# Side-chain changes in a minibinder against EthD

The target was the ethyl tert-butyl ether degradation protein EthD from Bacteroidota, possibly a single domain of it.

Target sequence: MATKLNFFLLIFAFTALTSCKSSQTKNSSATEIGMFKVSILYPNGEDKTFDMDYYEKKHMPMVAGFLGKNLKFYEITKGIAGRSPNDKVPFVAIGYFYIKDVAEYNKAIAQNRDAVISDFKNYTNIQPVVQISEVKQVGYLDVK

Starting minibinder, 83 residues: SDEIQALIDEVNDLAEQLAIARLRYQFVYFGLQIIRKFSAPGDEDAGLMEENLEELIEELEEEIEELEEALAEAKAKLAAAQQ

Computed backbone of the complex, before any changes:
Amino acid sequence: MATKLNFFLLIFAFTALTSCKSSQTKNSSATEIGMFKVSILYPNGEDKTFDMDYYEKKHMPMVAGFLGKNLKFYEITKGIAGRSPNDKVPFVAIGYFYIKDVAEYNKAIAQNRDAVISDFKNYTNIQPVVQISEVKQVGYLDVK
Amino acid sequence: SDEIQALIDEVNDLAEQLAIARLRYQFVYFGLQIIRKFSAPGDEDAGLMEENLEELIEELEEEIEELEEALAEAKAKLAAAQQ
């Protein structure tokens, strides 16, 4: 009788410990209203090349280092599909920097401009399209 | 064959120079627009940088025009040599 009761109590305690461990969430990479989003779009085209591995492992980490504490996080995306049946993916890749201060971003890029420009040839022959946007709304939906 | 290869190399060199100049123009132009939009009134450092970037824009526009003309000429020479 006592041995079986102790076994059930141990199982219950183990379950409680696993539940507590699973409650830790980190939201340090979440987009927030008032952030600015720097979008760097690489248009697809005839004879255009893009080395995603170099972009992921070398170029974007280098630029992120220049941006420092002003950078909240960054994303790298690979183009998968466009809406036109006759076109290629419109952008082969898009990089995103999420920052709080546009003037500090501008200063960091100006200070490191030659390093950023000279690195482009190591991963692409594409002239990017660049836009800074203000985040006006963030909608969170739990879609399954 | 050596002449054709030299023309190919010139075309590639000019194309690379043009790509770099266009990237530099894009960076400078973008920086200038940010200064104009986000600088505080009376910020003398921002005002001096704005003037310097405006001069650099003009220099880059001339460089790009010259490179576009040189590249077009080099491509024409290569095409003629391959006929």

The site on the target comprised a helical stretch from V102 to K121, a loop carrying Q127 and P128, and a strand from V130 to I132. The starting binder met it with helix 1, placing L23, F27, F30, I34 and F38 against largely nonpolar surface. All structures and outcomes were computed from structure predictions, and none was measured. Each variant was made from and compared with the working design, the best one up to that point.

## 1. R22M

With the R22M change, the binder was predicted to bind about as strongly as before. Binder R22, in helix 1, only grazed Q127 in the target loop, whereas methionine packed against it. The closer contact brought no evident benefit, and the change was not kept.

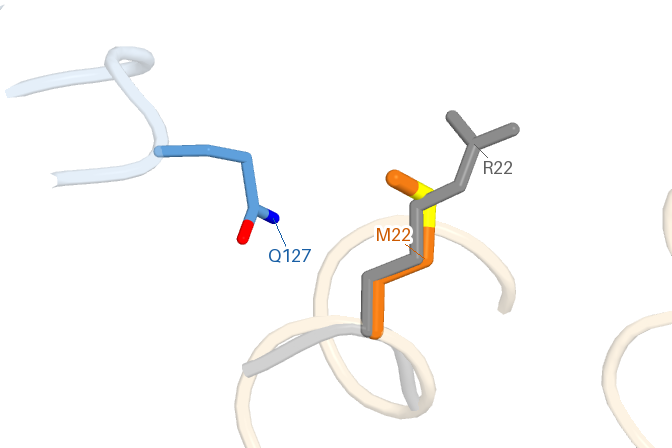
R22M beside target Q127, with the old side chain in gray, the new one in orange and the target residue in blue. In every panel, a dashed line is a polar contact in that particular model; only those that persist from model to model count as bonds in the text.

## 2. F38Y

The computed binding outlook for F38Y was strongly negative. Binder F38 had rested on target V102 at one end of the site, and the variant could not be placed reliably. Tyrosine adds only a hydroxyl, suggesting that a polar ring tip suited this nonpolar contact poorly. F38 was retained.

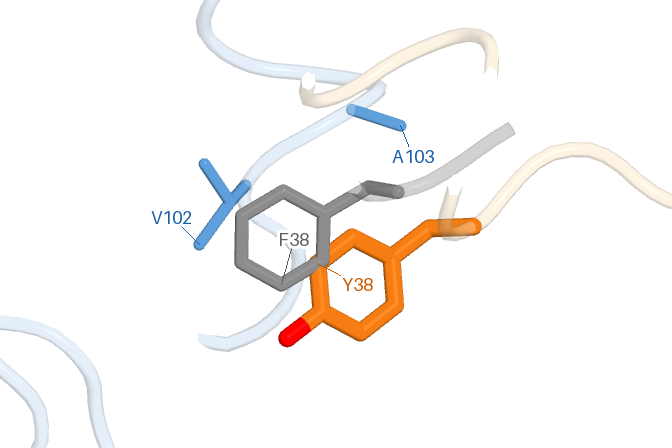
F38Y with target V102 and A103.

## 3. F27L

Versus the working design, F27L was predicted to bind worse. Binder F27 had spanned target I109, R113, V116, I117 and F120, while leucine reached only I117. The smaller side chain was still hydrophobic but apparently could not cover this broad helical patch, so F27 stayed.

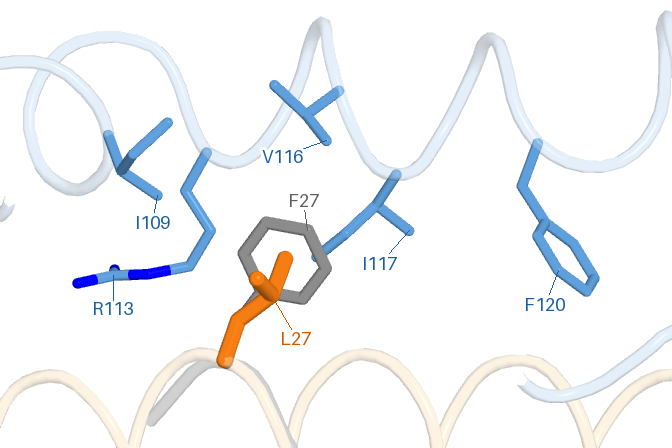
F27L with target I109, R113, V116, I117 and F120.

## 4. L23M and F27W

For the variant with L23M and F27W, modelled binding strength shrank sharply. Binder L23 had bridged target I117 and F120 to loop residues Q127 and P128, next to the patch covered by binder F27. No dependable pose emerged. Tryptophan may have been too bulky, but the effects could not be separated, and both changes were dropped.

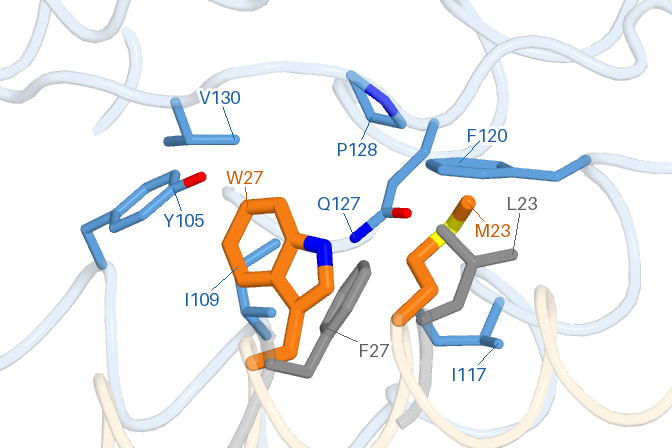
L23M and F27W with target residues including I109, I117, F120, Q127 and P128.

## 5. F30V

F30V seemed to diminish predicted affinity greatly. Binder F30 had lain across V130 and I132 of the target strand, and with valine the binding arrangement became uncertain. Valine was probably too short to reach the strand, and its β-branched shape is also less favorable in a helix. The change was discarded.

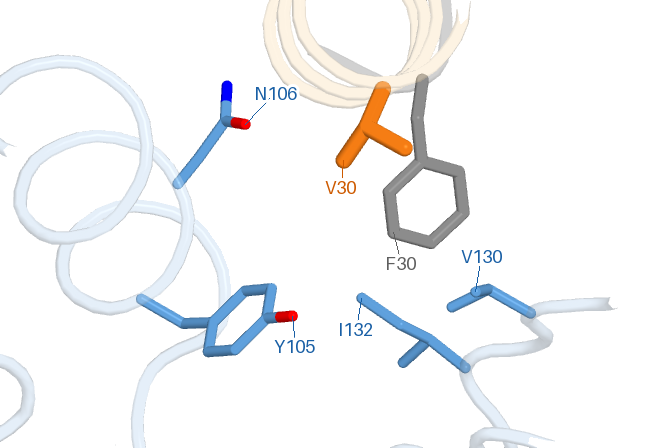
F30V laid onto the working design's pose, with target Y105, N106, V130 and I132.

## 6. R24Y and V28Y

With R24Y and V28Y, the binder was expected to bind far less strongly. Binder R24 had leaned on target I117, and binder V28, a helical turn away, on target R113. The variant had no well-defined placement. Two added rings may have crowded the target's helical surface, though neither was tested alone. Neither was kept.

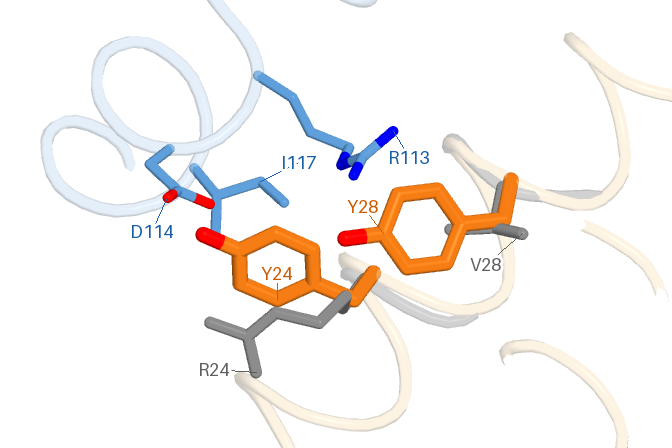
R24Y and V28Y laid onto the working design's pose, with target R113, D114 and I117.

## 7. G31M and F38Y

The predicted binding outlook for G31M with F38Y was strongly negative. The backbone of binder G31 had hydrogen-bonded to target N106, and binder F38 had covered target V102. Neither contact could be assessed in the uncertain model. Because F38Y alone had already caused a large loss, this discarded pair said little about methionine at position 31.

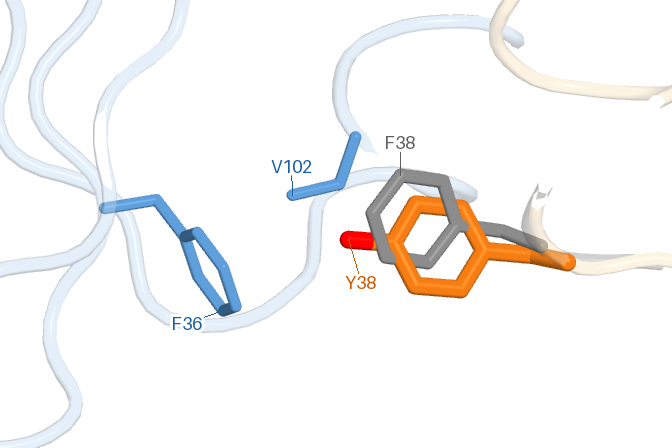
F38Y from this variant, laid onto the working design's pose, with target F36 and V102.

## 8. Q26N

Against the working design, Q26N was computed to bind far worse. Binder Q26 had formed a hydrogen bond to the backbone of target P128, and the variant lacked a reliable pose. Asparagine keeps the amide but is one carbon shorter, so it probably could not reach that backbone from helix 1. Q26 was retained.

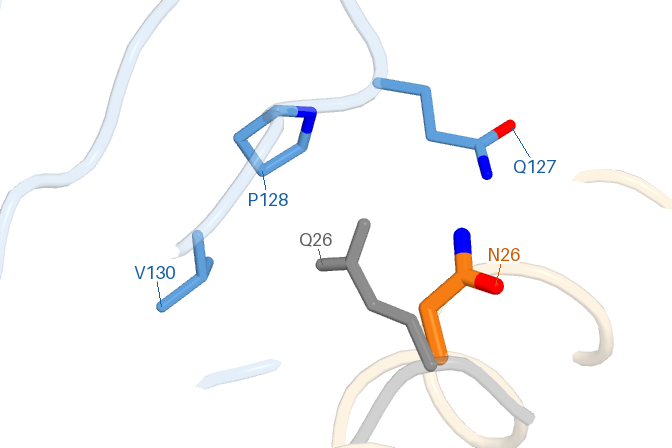
Q26N with target Q127, P128 and V130.

## 9. F27I and I35W

For the variant with F27I and I35W, predicted binding strength fell steeply. Binder F27 had covered the target patch from I109 to F120, whereas binder I35 only brushed target N106. The new contacts could not be established. Losing the ring was a plausible cause, given F27L, but the bulky tryptophan may also have contributed. Both changes were set aside.

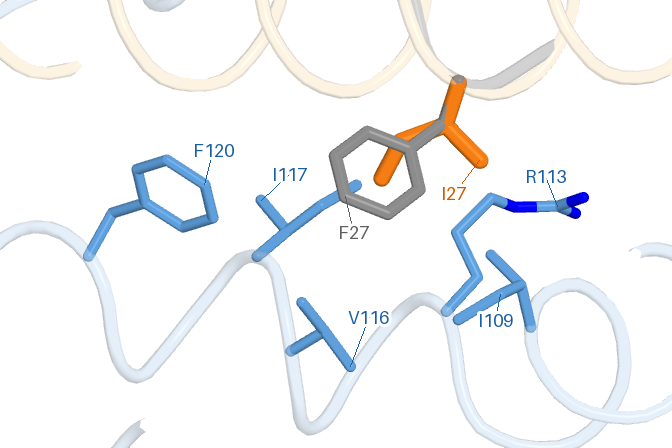
F27I from this variant, laid onto the working design's pose, with target I109, R113, V116, I117 and F120.

## 10. R24Q

R24Q seemed to leave predicted affinity intact. Glutamine lay against target I117 as binder R24 had, which suggested that this contact relied on the side chain's carbon stem more than on its positive charge. With no clear gain, the working design kept arginine.

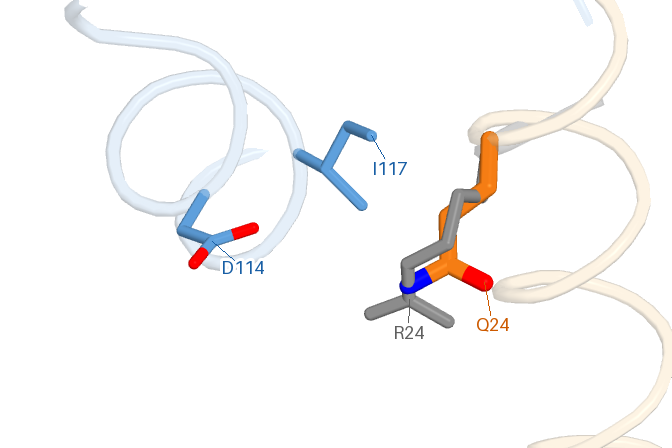
R24Q with target D114 and I117.

## 11. L23N and R24V

With L23N and R24V, the binder was predicted to bind much less strongly. Binder L23 had contacted target I117, F120, Q127 and P128, with binder R24 also resting on I117. The variant could not be positioned with confidence. A polar amide would be expected to suit the largely nonpolar surroundings of position 23 poorly, although this pair alone could not apportion the loss. Neither change was carried forward.

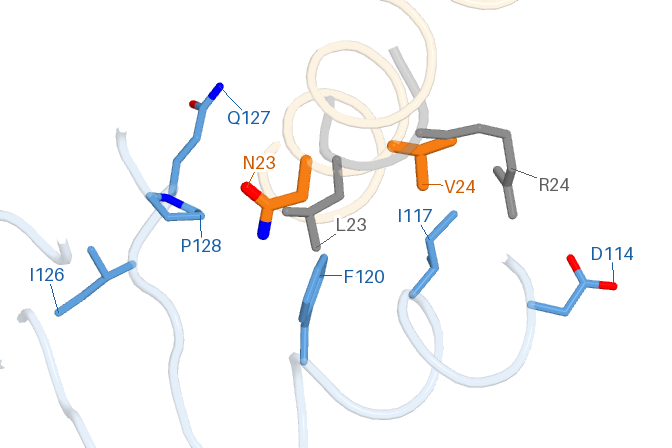
L23N and R24V with target D114, I117, F120, I126, Q127 and P128.

## 12. Q26H

The modelled binding outlook for Q26H was negative. The pose was too uncertain to show whether histidine preserved the hydrogen bond from binder Q26 to the backbone of target P128. Both histidine and asparagine can donate hydrogen bonds, so glutamine's reach and flexibility were probably what mattered. Q26 again stayed.

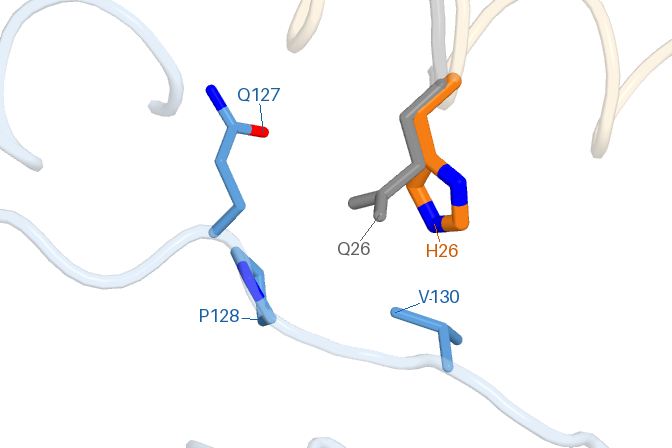
Q26H with target Q127, P128 and V130.

## 13. R24V

Versus the working design, R24V was predicted to bind worse. Arginine and glutamine had both reached target I117, but valine gave no trustworthy pose and was not kept. Binder position 24 therefore seemed to prefer a longer side chain with an unbranched stem. The loss was smaller than with L23N included, suggesting that L23N had done additional harm.

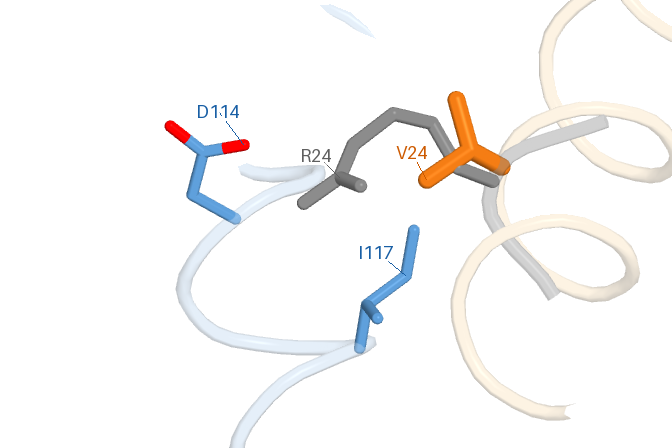
R24V with target D114 and I117.

## 14. A19I and I34N

For the variant with A19I and I34N, computed binding strength shrank greatly. Binder A19 had made only glancing contact with target Q127, while binder I34 had nestled among target V102, N106 and I132. The variant's placement was unresolved. Making position 34 polar was a likely cause, but crowding at position 19 could not be excluded. Both changes were dropped.

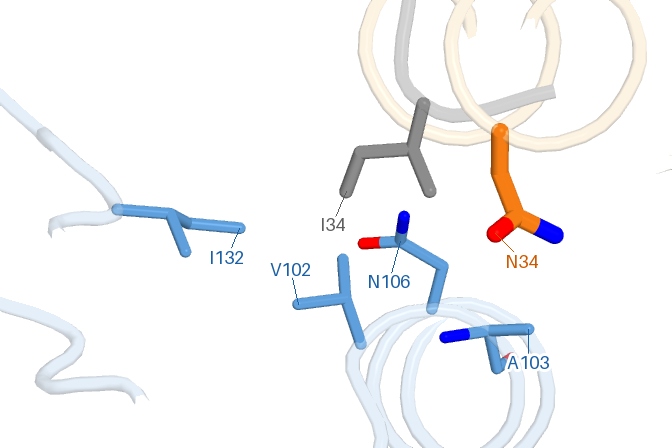
I34N from this variant, with target V102, A103, N106 and I132.

## 15. V28A and F30M

V28A with F30M seemed to enhance predicted affinity. Binder A28 gave up valine's contact with target R113, and binder M30 lay on target V130 and I132 as phenylalanine had. Binder F27 also lost contact with target F120, so the contacts did not explain the gain. Flexible methionine may have fitted the strand better, or alanine may have eased crowding, but neither change was isolated. Both entered the working design.

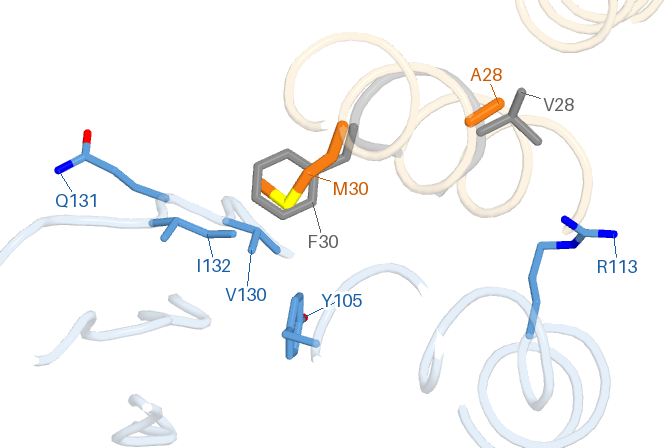
V28A and F30M with target Y105, R113, V130, Q131 and I132.

## 16. M30Q

With M30Q, the new working design was expected to bind far less strongly. Binder M30 had covered target V130 and I132, and glutamine left the pose in doubt. The two side chains are similar in length, so polarity was the probable problem. Together with F30V, this suggested that the position needed both reach and nonpolar character. M30 was retained.

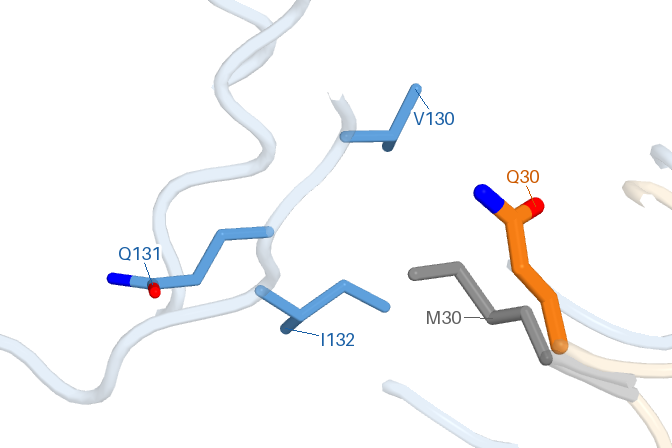
M30Q laid onto the working design's pose, with target V130, Q131 and I132.

## 17. F27Y and I34L

The predicted binding outlook for F27Y with I34L was strongly negative. Binder Y27 kept contact with target I109, R113 and I117 but lost V116, while binder L34 met target V102, N106 and I132 as isoleucine had. A hydroxyl in the nonpolar patch may have been costly, although leucine could also have fitted the same partners less well. Neither change was kept.

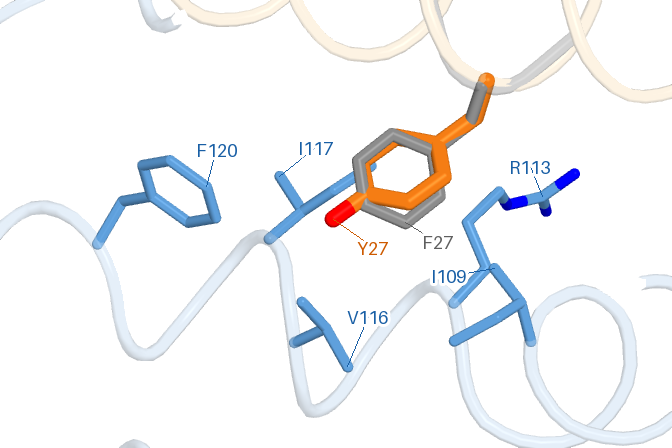
F27Y from this variant, with target I109, R113, V116, I117 and F120.

## 18. R22M and G31K

Compared with the working design, R22M with G31K was modelled to bind far worse. Binder R22 had by now settled against target Q127, and the backbone of binder G31 still bonded to target N106. The variant gave no reliable complex and was discarded. R22M had been neutral in the starting design, making G31K the likelier cause, perhaps because lysine blocked the close approach that glycine allowed.

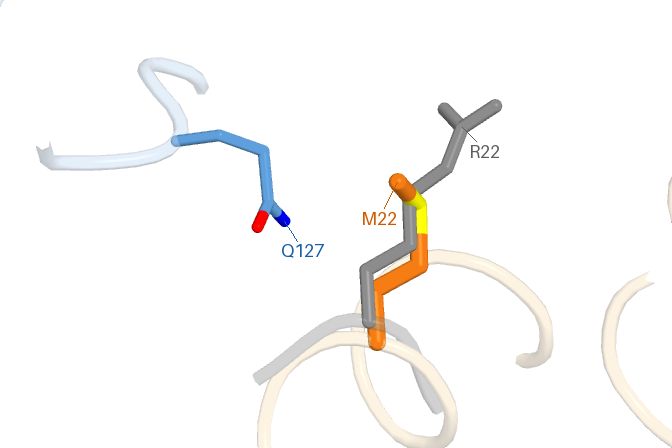
R22M from this variant, laid onto the working design's pose, with target Q127.

## 19. L56E

For the L56E variant, predicted binding strength grew. Binder L56, in helix 2, had made no consistent contact with the target, whereas glutamate formed a salt bridge with target R113. Binder F27 also regained its contact with target F120. Binder R24 now lay close to the like-charged target R113, a repulsion that the new negative charge may have offset. The salt bridge was the likeliest source of the gain, and the change was carried forward.

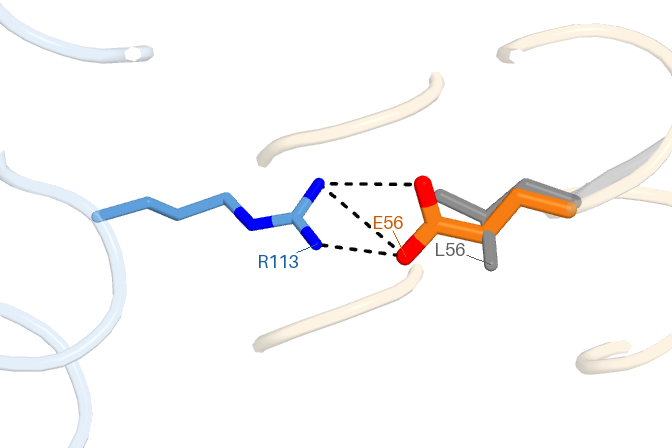
L56E with target R113.

## Final design

The best design overall carried V28A, F30M and L56E and was predicted to bind far better than the start.

Final sequence: SDEIQALIDEVNDLAEQLAIARLRYQFAYMGLQIIRKFSAPGDEDAGLMEENLEEEIEELEEEIEELEEALAEAKAKLAAAQQ

Its interface was modelled with confidence. Alongside the main helix 1 contacts and the E56 salt bridge, binder E16 formed a salt bridge with target K121, the backbone of binder A19 hydrogen-bonded to target Q127, and binder I34 also touched target Y105.

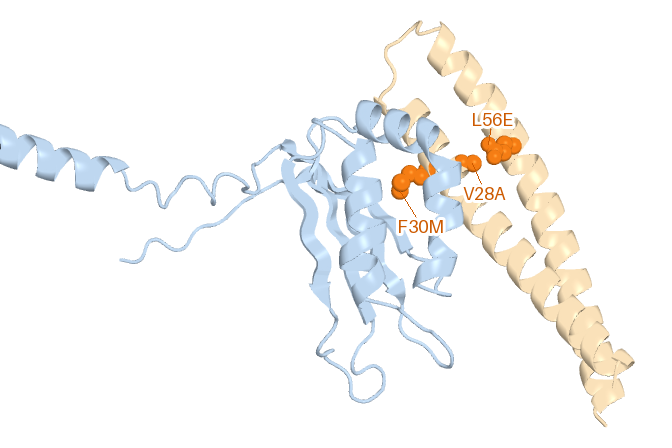
The final complex, with the target in pale blue, the binder in pale orange and the side chains that differ from the start as orange spheres.

## What this target wants from a binder

The predictions favored a closely fitted nonpolar stripe along binder helix 1. Phenylalanine at position 27 covered the target's helical patch, and a long nonpolar side chain at 30 reached target V130 and I132, with methionine faring best in the company of alanine at 28. Phenylalanine was preferred to tyrosine at 38. Binder L23 and I34 completed the stripe, although they were changed only alongside other positions.

Around that stripe, the predictions favored glutamine at binder position 26 for the backbone of target P128, glutamate at 56 for target R113, and probably glycine at 31 beside target N106. Binder position 22 accepted arginine or methionine, and 24 accepted arginine or glutamine. The changes to avoid were polar groups within the stripe, smaller side chains that gave up reach or coverage at 24, 26, 27 or 30, histidine at 26 and, less certainly, added bulk at 28 or 31.